User: The target is the Hint domain-containing protein from Acetivibrio clariflavus.

Target sequence: MMHGKNSLKMATESIGLIKAGKANMLDDIASITRTQNGYEFVTTDGIIFKMIDDDIPAAAKSVVKSMSDSTDELMTCLKREPEALFELVEETKELDNTILYRLRDDTEIKIFKSDLTHEQIICSTIGCFTGDTLVTTKEGLKRIDEVKTGDYVLSKDVKSGESAYKKVNYVYIKNTNKLVQLIVGTEEINTTSSHLFFTDSGWWKSAKNIKVGDRIFTAEGELKEVTATRVVDLEEAVRIYNLNVDEFHTYFIGKQGLLIHNNVLLR

Starting binder: QSILETYADPEFAEALKKLFGDIFDPDNFGLNLPELADSVSAEKFLDFLKKNPDLDPESQYILAQIVSFNDELYDVMDKFMKSR

Predicted structure:
């Protein structure tokens, strides 16, 4: 048992910062919620403590309130409309026990996964592509940001090998300022690091693990070589998209028809 | 109801339970992938792969999601798949 004095360090330091009016330095606080007469604070290591309004000096009140208002707005969106999270959140990162949400004003809030539903976690963490990514649809190639629920996309059952047009049940929309750029042949694909591609290694690889020389499987059964990869940090967040595709959970992107899985294990 | 019951046969789901032990929950599988990836050693994972050599595409996809959170496990799986 190694968490006596050290396990309370974050809470103790945070209380001290608040009492000193230095609430802009609360790096160890995951989230703040309003209570009837004060606030409840959660540290990044999961310790919960409360402070009543009278214990919070005037110099700290606006920052604590601002963080609490942001936490409330985030939780309201997650509980009511997790599909609209992109209106509020510029970036998400899935950690062991928490999901980090970076809001439009750069406020960072961490919510413990034990406090979230499966749908809230999926909407927060699913991998995605930039909006200009082409998708093979029943109506031809279409930008992913123009694909709607009810559209039909070419899909492949990787188990049976059957290809068919399948309905888009849902469109996931997020923001990010971190991308992996892949050049496949001569075509640029922009995706999040976790998105899975079926490769000539005989199994799925995430975009972050794809290397120059890897080959990606296509709709026409050809293998297309990855000729460059690059991690890009964007100055401004961009909108990114993914599709929930009925039954087979796969679809094809780019002019070359690269096979991808939607990264969602639903149903 | 579980993701695993949808995508993988019962024998593979049972093998995952043996590999991960108490933190494995087939009803909540997609909720703790980083924790699962960090719970096993590379040696134990390689032994698991050797005992389950005929992975179907859905089982491969499930493992790919897990190893994406742990570079050491990724390397083990990548080498194993290349050696087949």
């Amino acid at each position: 048992m190694m968490h006596g004095k050290n396990s309370l360090k974050m809470a103790t330091e945070s209380i001290g910062l608040i009492k000193a009016g230095k609430a802009n330095m609360l790096d160890d606080i995951a989230s703040i919620t309003r209570t009837q007469n004060g606030y409840e604070f959660v540290t990044t290591d999961g310790i919960i403590f409360k402070m009543i309004d009278d214990d919070i000096p005037a110099a700290a009140k606006s920052v604590v309130k601002s963080m609490s208002d942001s936490t409330d707005e985030l939780m309201t969106c997650l509980k009511r409309e997790p599909e609209a999270l992109f209106e509020l959140v510029e970036e998400t990162k899935e950690l062991d026990n928490t999901i980090l949400y970076r809001l439009r004003d750069d406020t960072e809030i961490k919510i413990f996964k034990s406090d979230l539903t499966h749908e809230q976690i999926i909407c927060s963490t699913i991998g995605c592509f930039t909006g200009d990514t082409l998708v093979t649809t029943k109506e031809g190639l279409k930008r992913i940001d123009e694909v709607k629920t009810g559209d039909y996309v070419l899909s492949k059952d990787v188990k049976s090998g059957e290809s068919a047009y399948k309905k888009v049940n849902y469109v996931y929309i997020k923001n990010t300022n971190k991308l992996v750029q892949l050049i496949v042949g001569t075509e640029e694909i922009n995706t999040t690091s976790s998105h899975l591609f079926f490769t000539d290694s005989g199994w799925w690889k995430s975009a972050k693990n794809i290397k120059v020389g890897d080959r990606i499987f296509t709709a026409e059964g050809e293998l297309k070589e990855v000729t460059a990869t690059r991690v890009v940090d964007l100055e401004e967040a961009v909108r990114i998209y993914n599709l929930n595709v009925d039954e087979f959970h796969t679809y094809f992107i780019g002019k070359q028809g690269l096979l991808i899985h939607n990264n969602v294990l639903l149903r | 109801q579980s993701i695993l019951e949808t995508y993988a046969d019962p024998e593979f789901a049972e093998a995952l339970k043996k590999l991960f032990g108490d933190i494995f929950d087939p009803d909540n599988f997609g909720l703790n992938l980083p924790e699962l990836a960090d719970s096993v050693s590379a040696e134990k994972f390689l032994d698991f792969l050797k005992k389950n050599p005929d992975l179907d595409p859905e089982s491969q996809y499930i493992l790919a999601q897990i190893v994406s959170f742990n570079d050491e496990l990724y390397d083990v799986m990548d080498k194993f798949m290349k050696s087949r």

Advisor: Every structure here is a model, and each verdict on binding is a prediction from the modelled interface, not a measurement.

User: Binder Asp78, in helix 6, rests against target Trp203 and forms a salt bridge with target Lys205. What does Asp78Tyr do?

Advisor: It is predicted to be very harmful, and the variant has no reliable docked position. Tyrosine cannot form the salt bridge, and its ring may be too bulky beside Trp203.

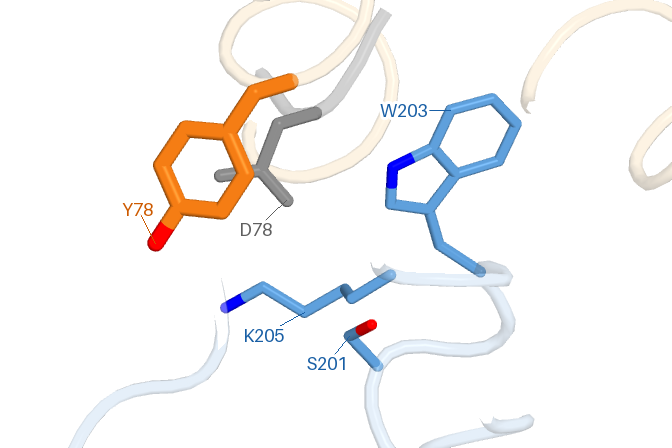
Asp78Tyr near target Ser201, Trp203 and Lys205, with the old side chain gray, the new one orange and target residues blue. The close-ups each come from a single predicted structure, whose polar contacts are dashed; the text counts only contacts that most of the models share.

User: Met81, in the same helix, also lies against target Trp203. What about Met81Leu?

Advisor: This mutation is predicted to be harmful. Leucine still touches Trp203, but binder Asp78 loses that contact and binder Tyr7 leaves target Leu265. New contacts from binder Asp56 to target Lys159 and binder Phe69 to target Glu94 apparently do not compensate. Flexible methionine may fit the ring better than branched leucine.

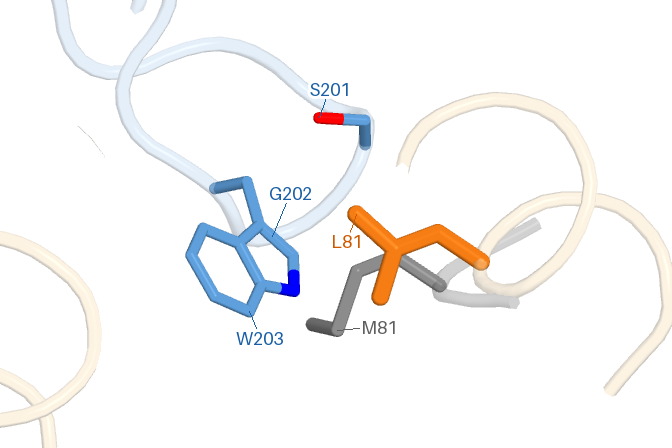
Met81Leu beside target Ser201, Gly202 and Trp203.

User: Binder Glu58, in helix 5, touches target Lys159 and sits near the like charge of target Asp157. How does Glu58Gln fare?

Advisor: It is predicted to be harmless but no improvement, so the starting binder remains the best design so far. Glutamine keeps the Lys159 contact and removes the charge opposing Asp157. Binder Tyr61 gains a hydrogen bond to target Asn263, while binder Pro57 leaves target Val158. These changes may cancel out.

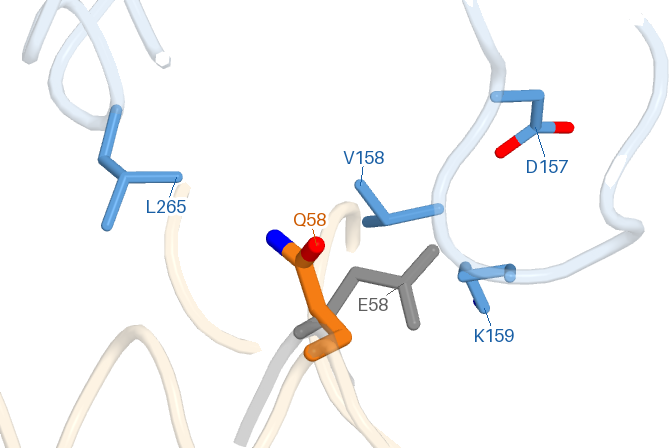
Glu58Gln with target Asp157, Val158, Lys159 and Leu265.

User: Gln60, also in helix 5, leans on target Trp203. What happens with Gln60Ser?

Advisor: The change is predicted to be helpful, making this the best design so far. Serine still touches Trp203. Binder Pro57 now meets target Phe198, and binder Tyr74 hydrogen-bonds to the backbone of target Asn209. Binder Asp38 also moves away from the like-charged target Asp96, though binder Tyr61 loses its hydrogen bond to target His261. A smaller side chain probably lets the helix settle more snugly.

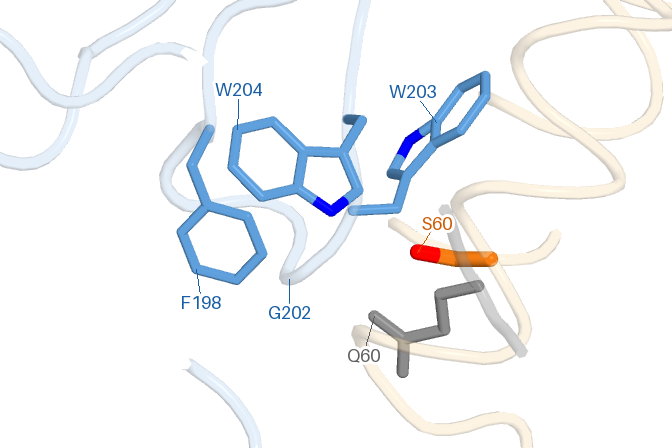
Gln60Ser among target Phe198, Gly202, Trp203 and Trp204.

User: Gly30, in a binder loop, only grazes target Glu94, Lys113 and Leu265. With Ser60 in place, what does Gly30Asn do?

Advisor: The variant is predicted to be harmful. Asparagine reaches target Leu266 and binder Leu33 meets target Thr125, but binder Tyr74 loses its hydrogen bond to target Asn209. Adding a side chain may reshape the loop and shift the binder away from that distant contact.

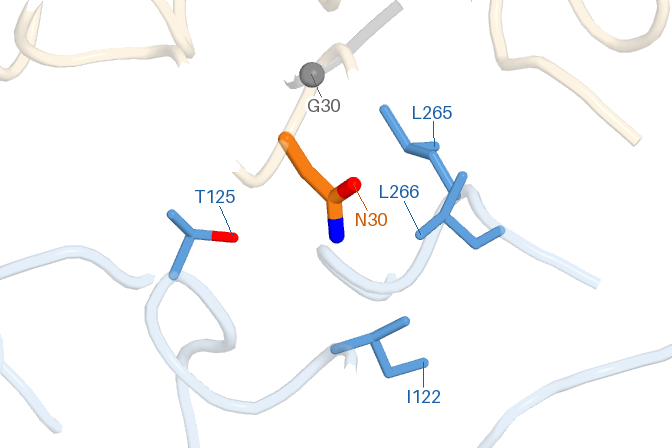
Gly30Asn near target Ile122, Thr125, Leu265 and Leu266.

User: Pro57, in helix 5, nestles against target Val158 and Phe198, and its backbone hydrogen-bonds to target Trp204. And Pro57Glu?

Advisor: That substitution is predicted to be strongly harmful. Glutamate retains only the Phe198 contact, and binder Tyr74 loses its hydrogen bond to target Asn209 and its packing against target Lys205. This nonpolar patch likely suits a compact, rigid proline better than a flexible, charged side chain.

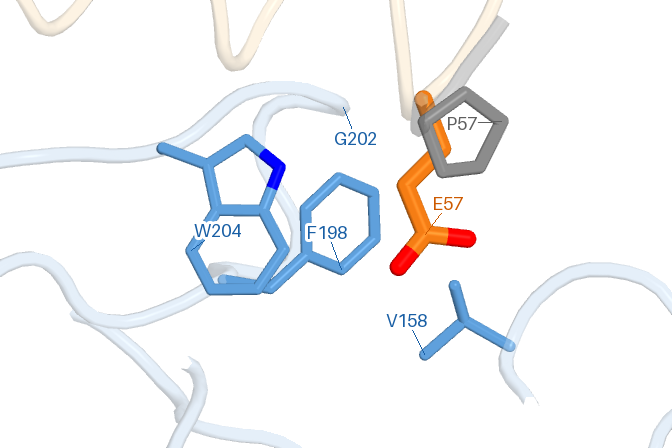
Pro57Glu with target Val158, Phe198, Gly202 and Trp204.

User: Ile3, in helix 1, now just brushes target Leu265. How about Ile3Val?

Advisor: Shortening it is predicted to be harmless, with no gain, so isoleucine stays. Valine makes no lasting contact with the target. Binder Tyr61 picks up Leu265, while binder Ala64 loses target Leu196. Position 3 probably contributes little.

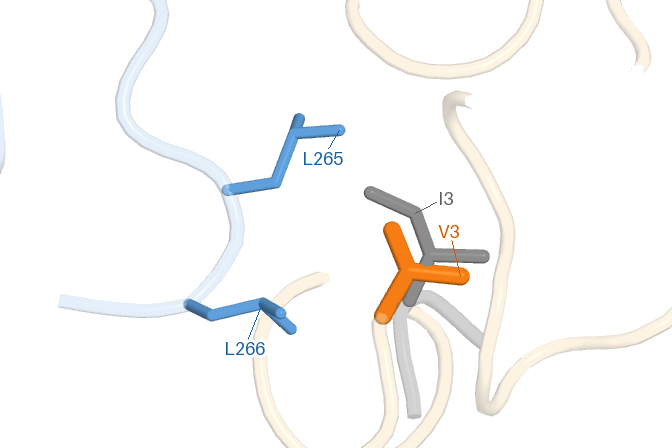
Ile3Val beside target Leu265 and Leu266.

User: Asp78 still touches target Trp203 and pairs with target Lys205. What does Asp78Glu do?

Advisor: It is predicted to be harmless, about level with the best design so far, and is not carried forward. Glutamate keeps both contacts and adds a hydrogen bond to Trp203, but approaches the like charge of target Asp214. Together with the tyrosine variant, this suggests the position wants an acid, of either length.

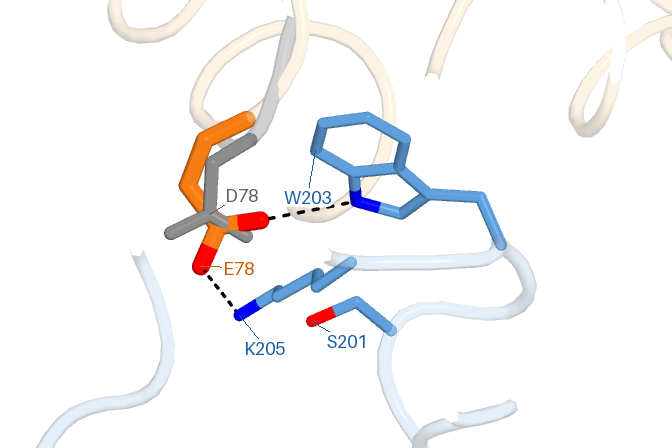
Asp78Glu near target Ser201, Trp203 and Lys205.

User: Ala64, in helix 5, sits against target Leu196, Trp203 and Trp204. What comes of Ala64Met?

Advisor: Methionine is predicted to be severely harmful here, and no convincing complex emerges. Although it is hydrophobic like its surroundings, alanine probably fills the available space already, so a longer side chain would push the helix off the target.

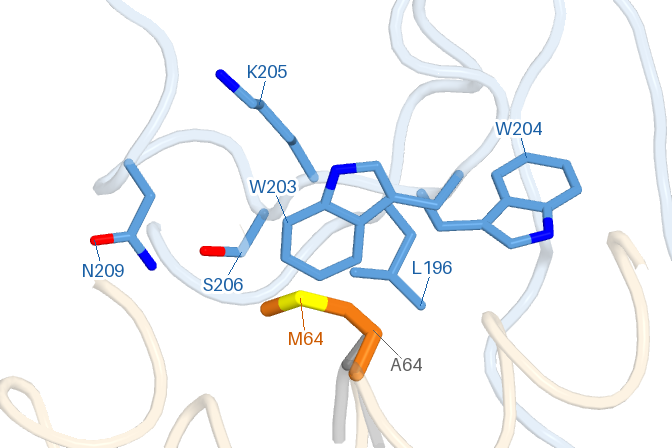
Ala64Met among target Leu196, Trp203, Trp204, Lys205, Ser206 and Asn209.

User: Tyr74, in helix 6, lies against target Trp203, Lys205 and Asn209 and hydrogen-bonds to the Asn209 backbone. What about Tyr74Ile?

Advisor: This is predicted to be very harmful, leaving the binder's placement uncertain. Isoleucine has neither the flat ring nor the hydroxyl, so hydrophobicity alone seems insufficient at this site.

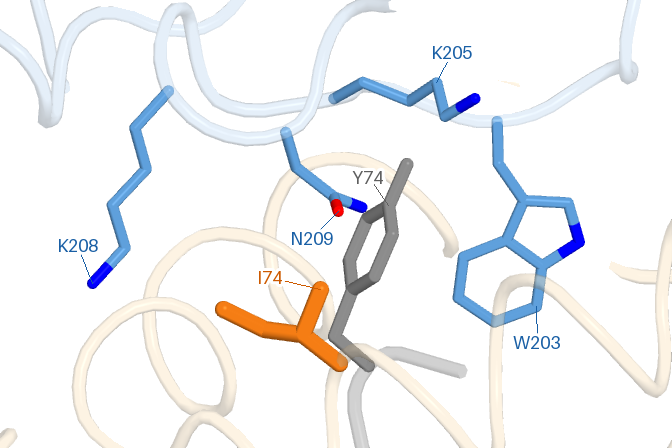
Tyr74Ile with target Trp203, Lys205, Lys208 and Asn209.

User: Ser68, in helix 5, makes only glancing contact with target Ser206, Lys208 and Asn209. How does Ser68His turn out?

Advisor: Histidine is predicted to be helpful, and it joins Ser60 in the best design so far. It fits against target Ser193, Ser194, Ser206 and Lys208, hydrogen-bonding to Ser206 and, through its backbone, to Lys208. Binder Asp78 loses contact with target Trp203, but filling an underused polar hollow with a polar ring likely outweighs that.

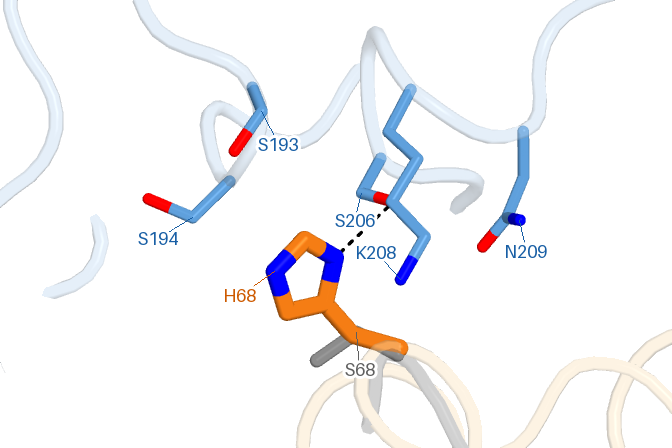
Ser68His among target Ser193, Ser194, Ser206, Lys208 and Asn209.

User: Glu58 still touches target Lys159 and lies close to target Asp157. What does Glu58Asp do?

Advisor: The mutation is predicted to be helpful and is added to the best design so far. Aspartate hardly reaches Lys159 and no longer sits close to Asp157. Binder Tyr61 gains packing against target Trp204 and binder Tyr74 a hydrogen bond to target Lys205, while binder Ala64 loses target Leu196. Glutamine also removed the repulsion, without benefit in the starting binder, so shorter length may matter more than charge relief.

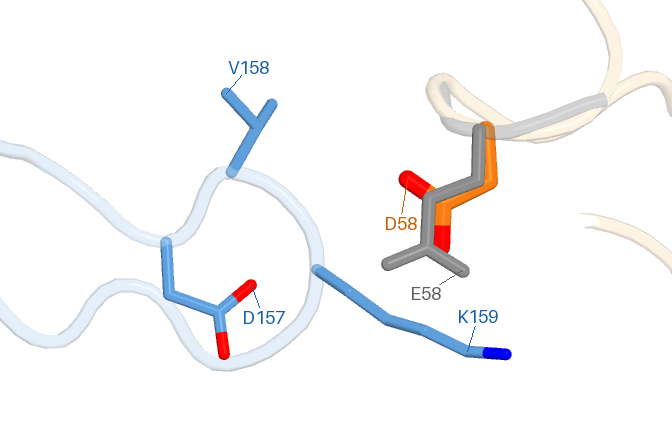
Glu58Asp beside target Asp157, Val158 and Lys159.

User: Tyr74 now hydrogen-bonds to both target Lys205 and the Asn209 backbone, while packing against them and Trp203. What happens with Tyr74Trp?

Advisor: The swap is predicted to be harmful. Tryptophan touches target Trp203, Asn209 and Lys211, but loses both hydrogen bonds and the packing against Lys205. An aromatic ring seems enough to keep the binder docked, but not to replace tyrosine's polar contacts.

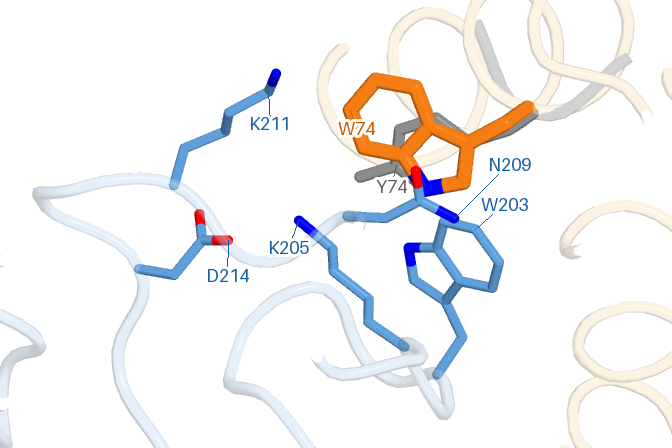
Tyr74Trp with target Trp203, Lys205, Asn209, Lys211 and Asp214.

User: And Tyr74Asp, replacing that same tyrosine against target Trp203, Lys205 and Asn209?

Advisor: It is predicted to be highly harmful, with no dependable binding arrangement. An acid could in principle pair with Lys205, but aspartate is short and cannot cover Trp203 as a ring does. The three replacements suggest that both tyrosine's ring and its hydroxyl matter.

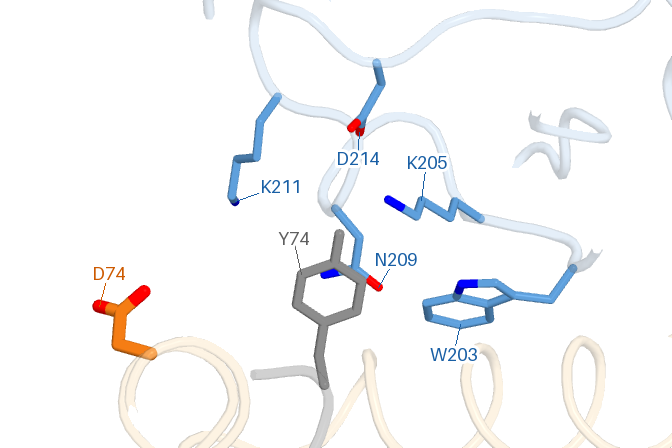
Tyr74Asp laid onto the earlier design's pose, with target Trp203, Lys205, Asn209, Lys211 and Asp214.

User: Which design is best overall?

Advisor: The one carrying Glu58Asp + Gln60Ser + Ser68His. It is predicted to bind far better than the starting binder, with a confidently modelled interface.

Final binder: QSILETYADPEFAEALKKLFGDIFDPDNFGLNLPELADSVSAEKFLDFLKKNPDLDPDSSYILAQIVHFNDELYDVMDKFMKSR

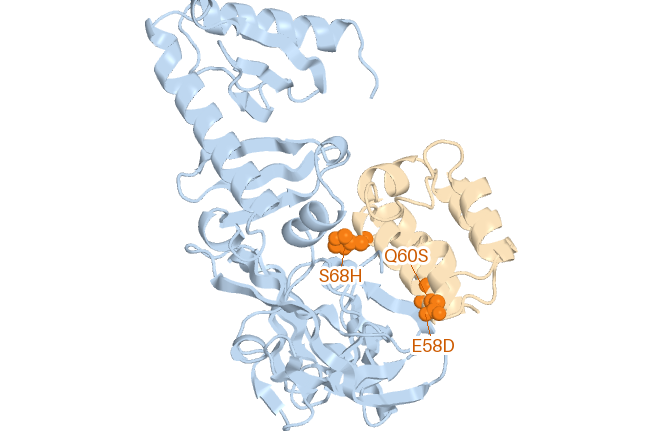
The whole final complex, with the target pale blue, the binder pale orange and the side chains that differ from the start as orange spheres.

User: What does this target want from a binder?

Advisor: The predictions favor helices 5 and 6 closing around target Trp203, which binder Ser60, Ala64, Val67, Tyr74, Met77, Asp78 and Met81 all touch. Binder Tyr61 covers neighboring target Leu196, Trp204 and His261, although it was never varied.

In helix 5, they favor proline at 57 against target Val158 and Phe198, a short aspartate at 58, and small residues at 60 and 64. Position 68 has room for a polar ring, with histidine reaching target Ser206 and Lys208. In helix 6, they favor tyrosine at 74 for packing and hydrogen bonds, an acid at 78 for target Lys205, and methionine over leucine at 81.

They argue against bulk at 64, a charged replacement for Pro57, trading the acid at 78 for an aromatic ring, asparagine in place of loop Gly30, and giving up either the ring or the hydroxyl of Tyr74.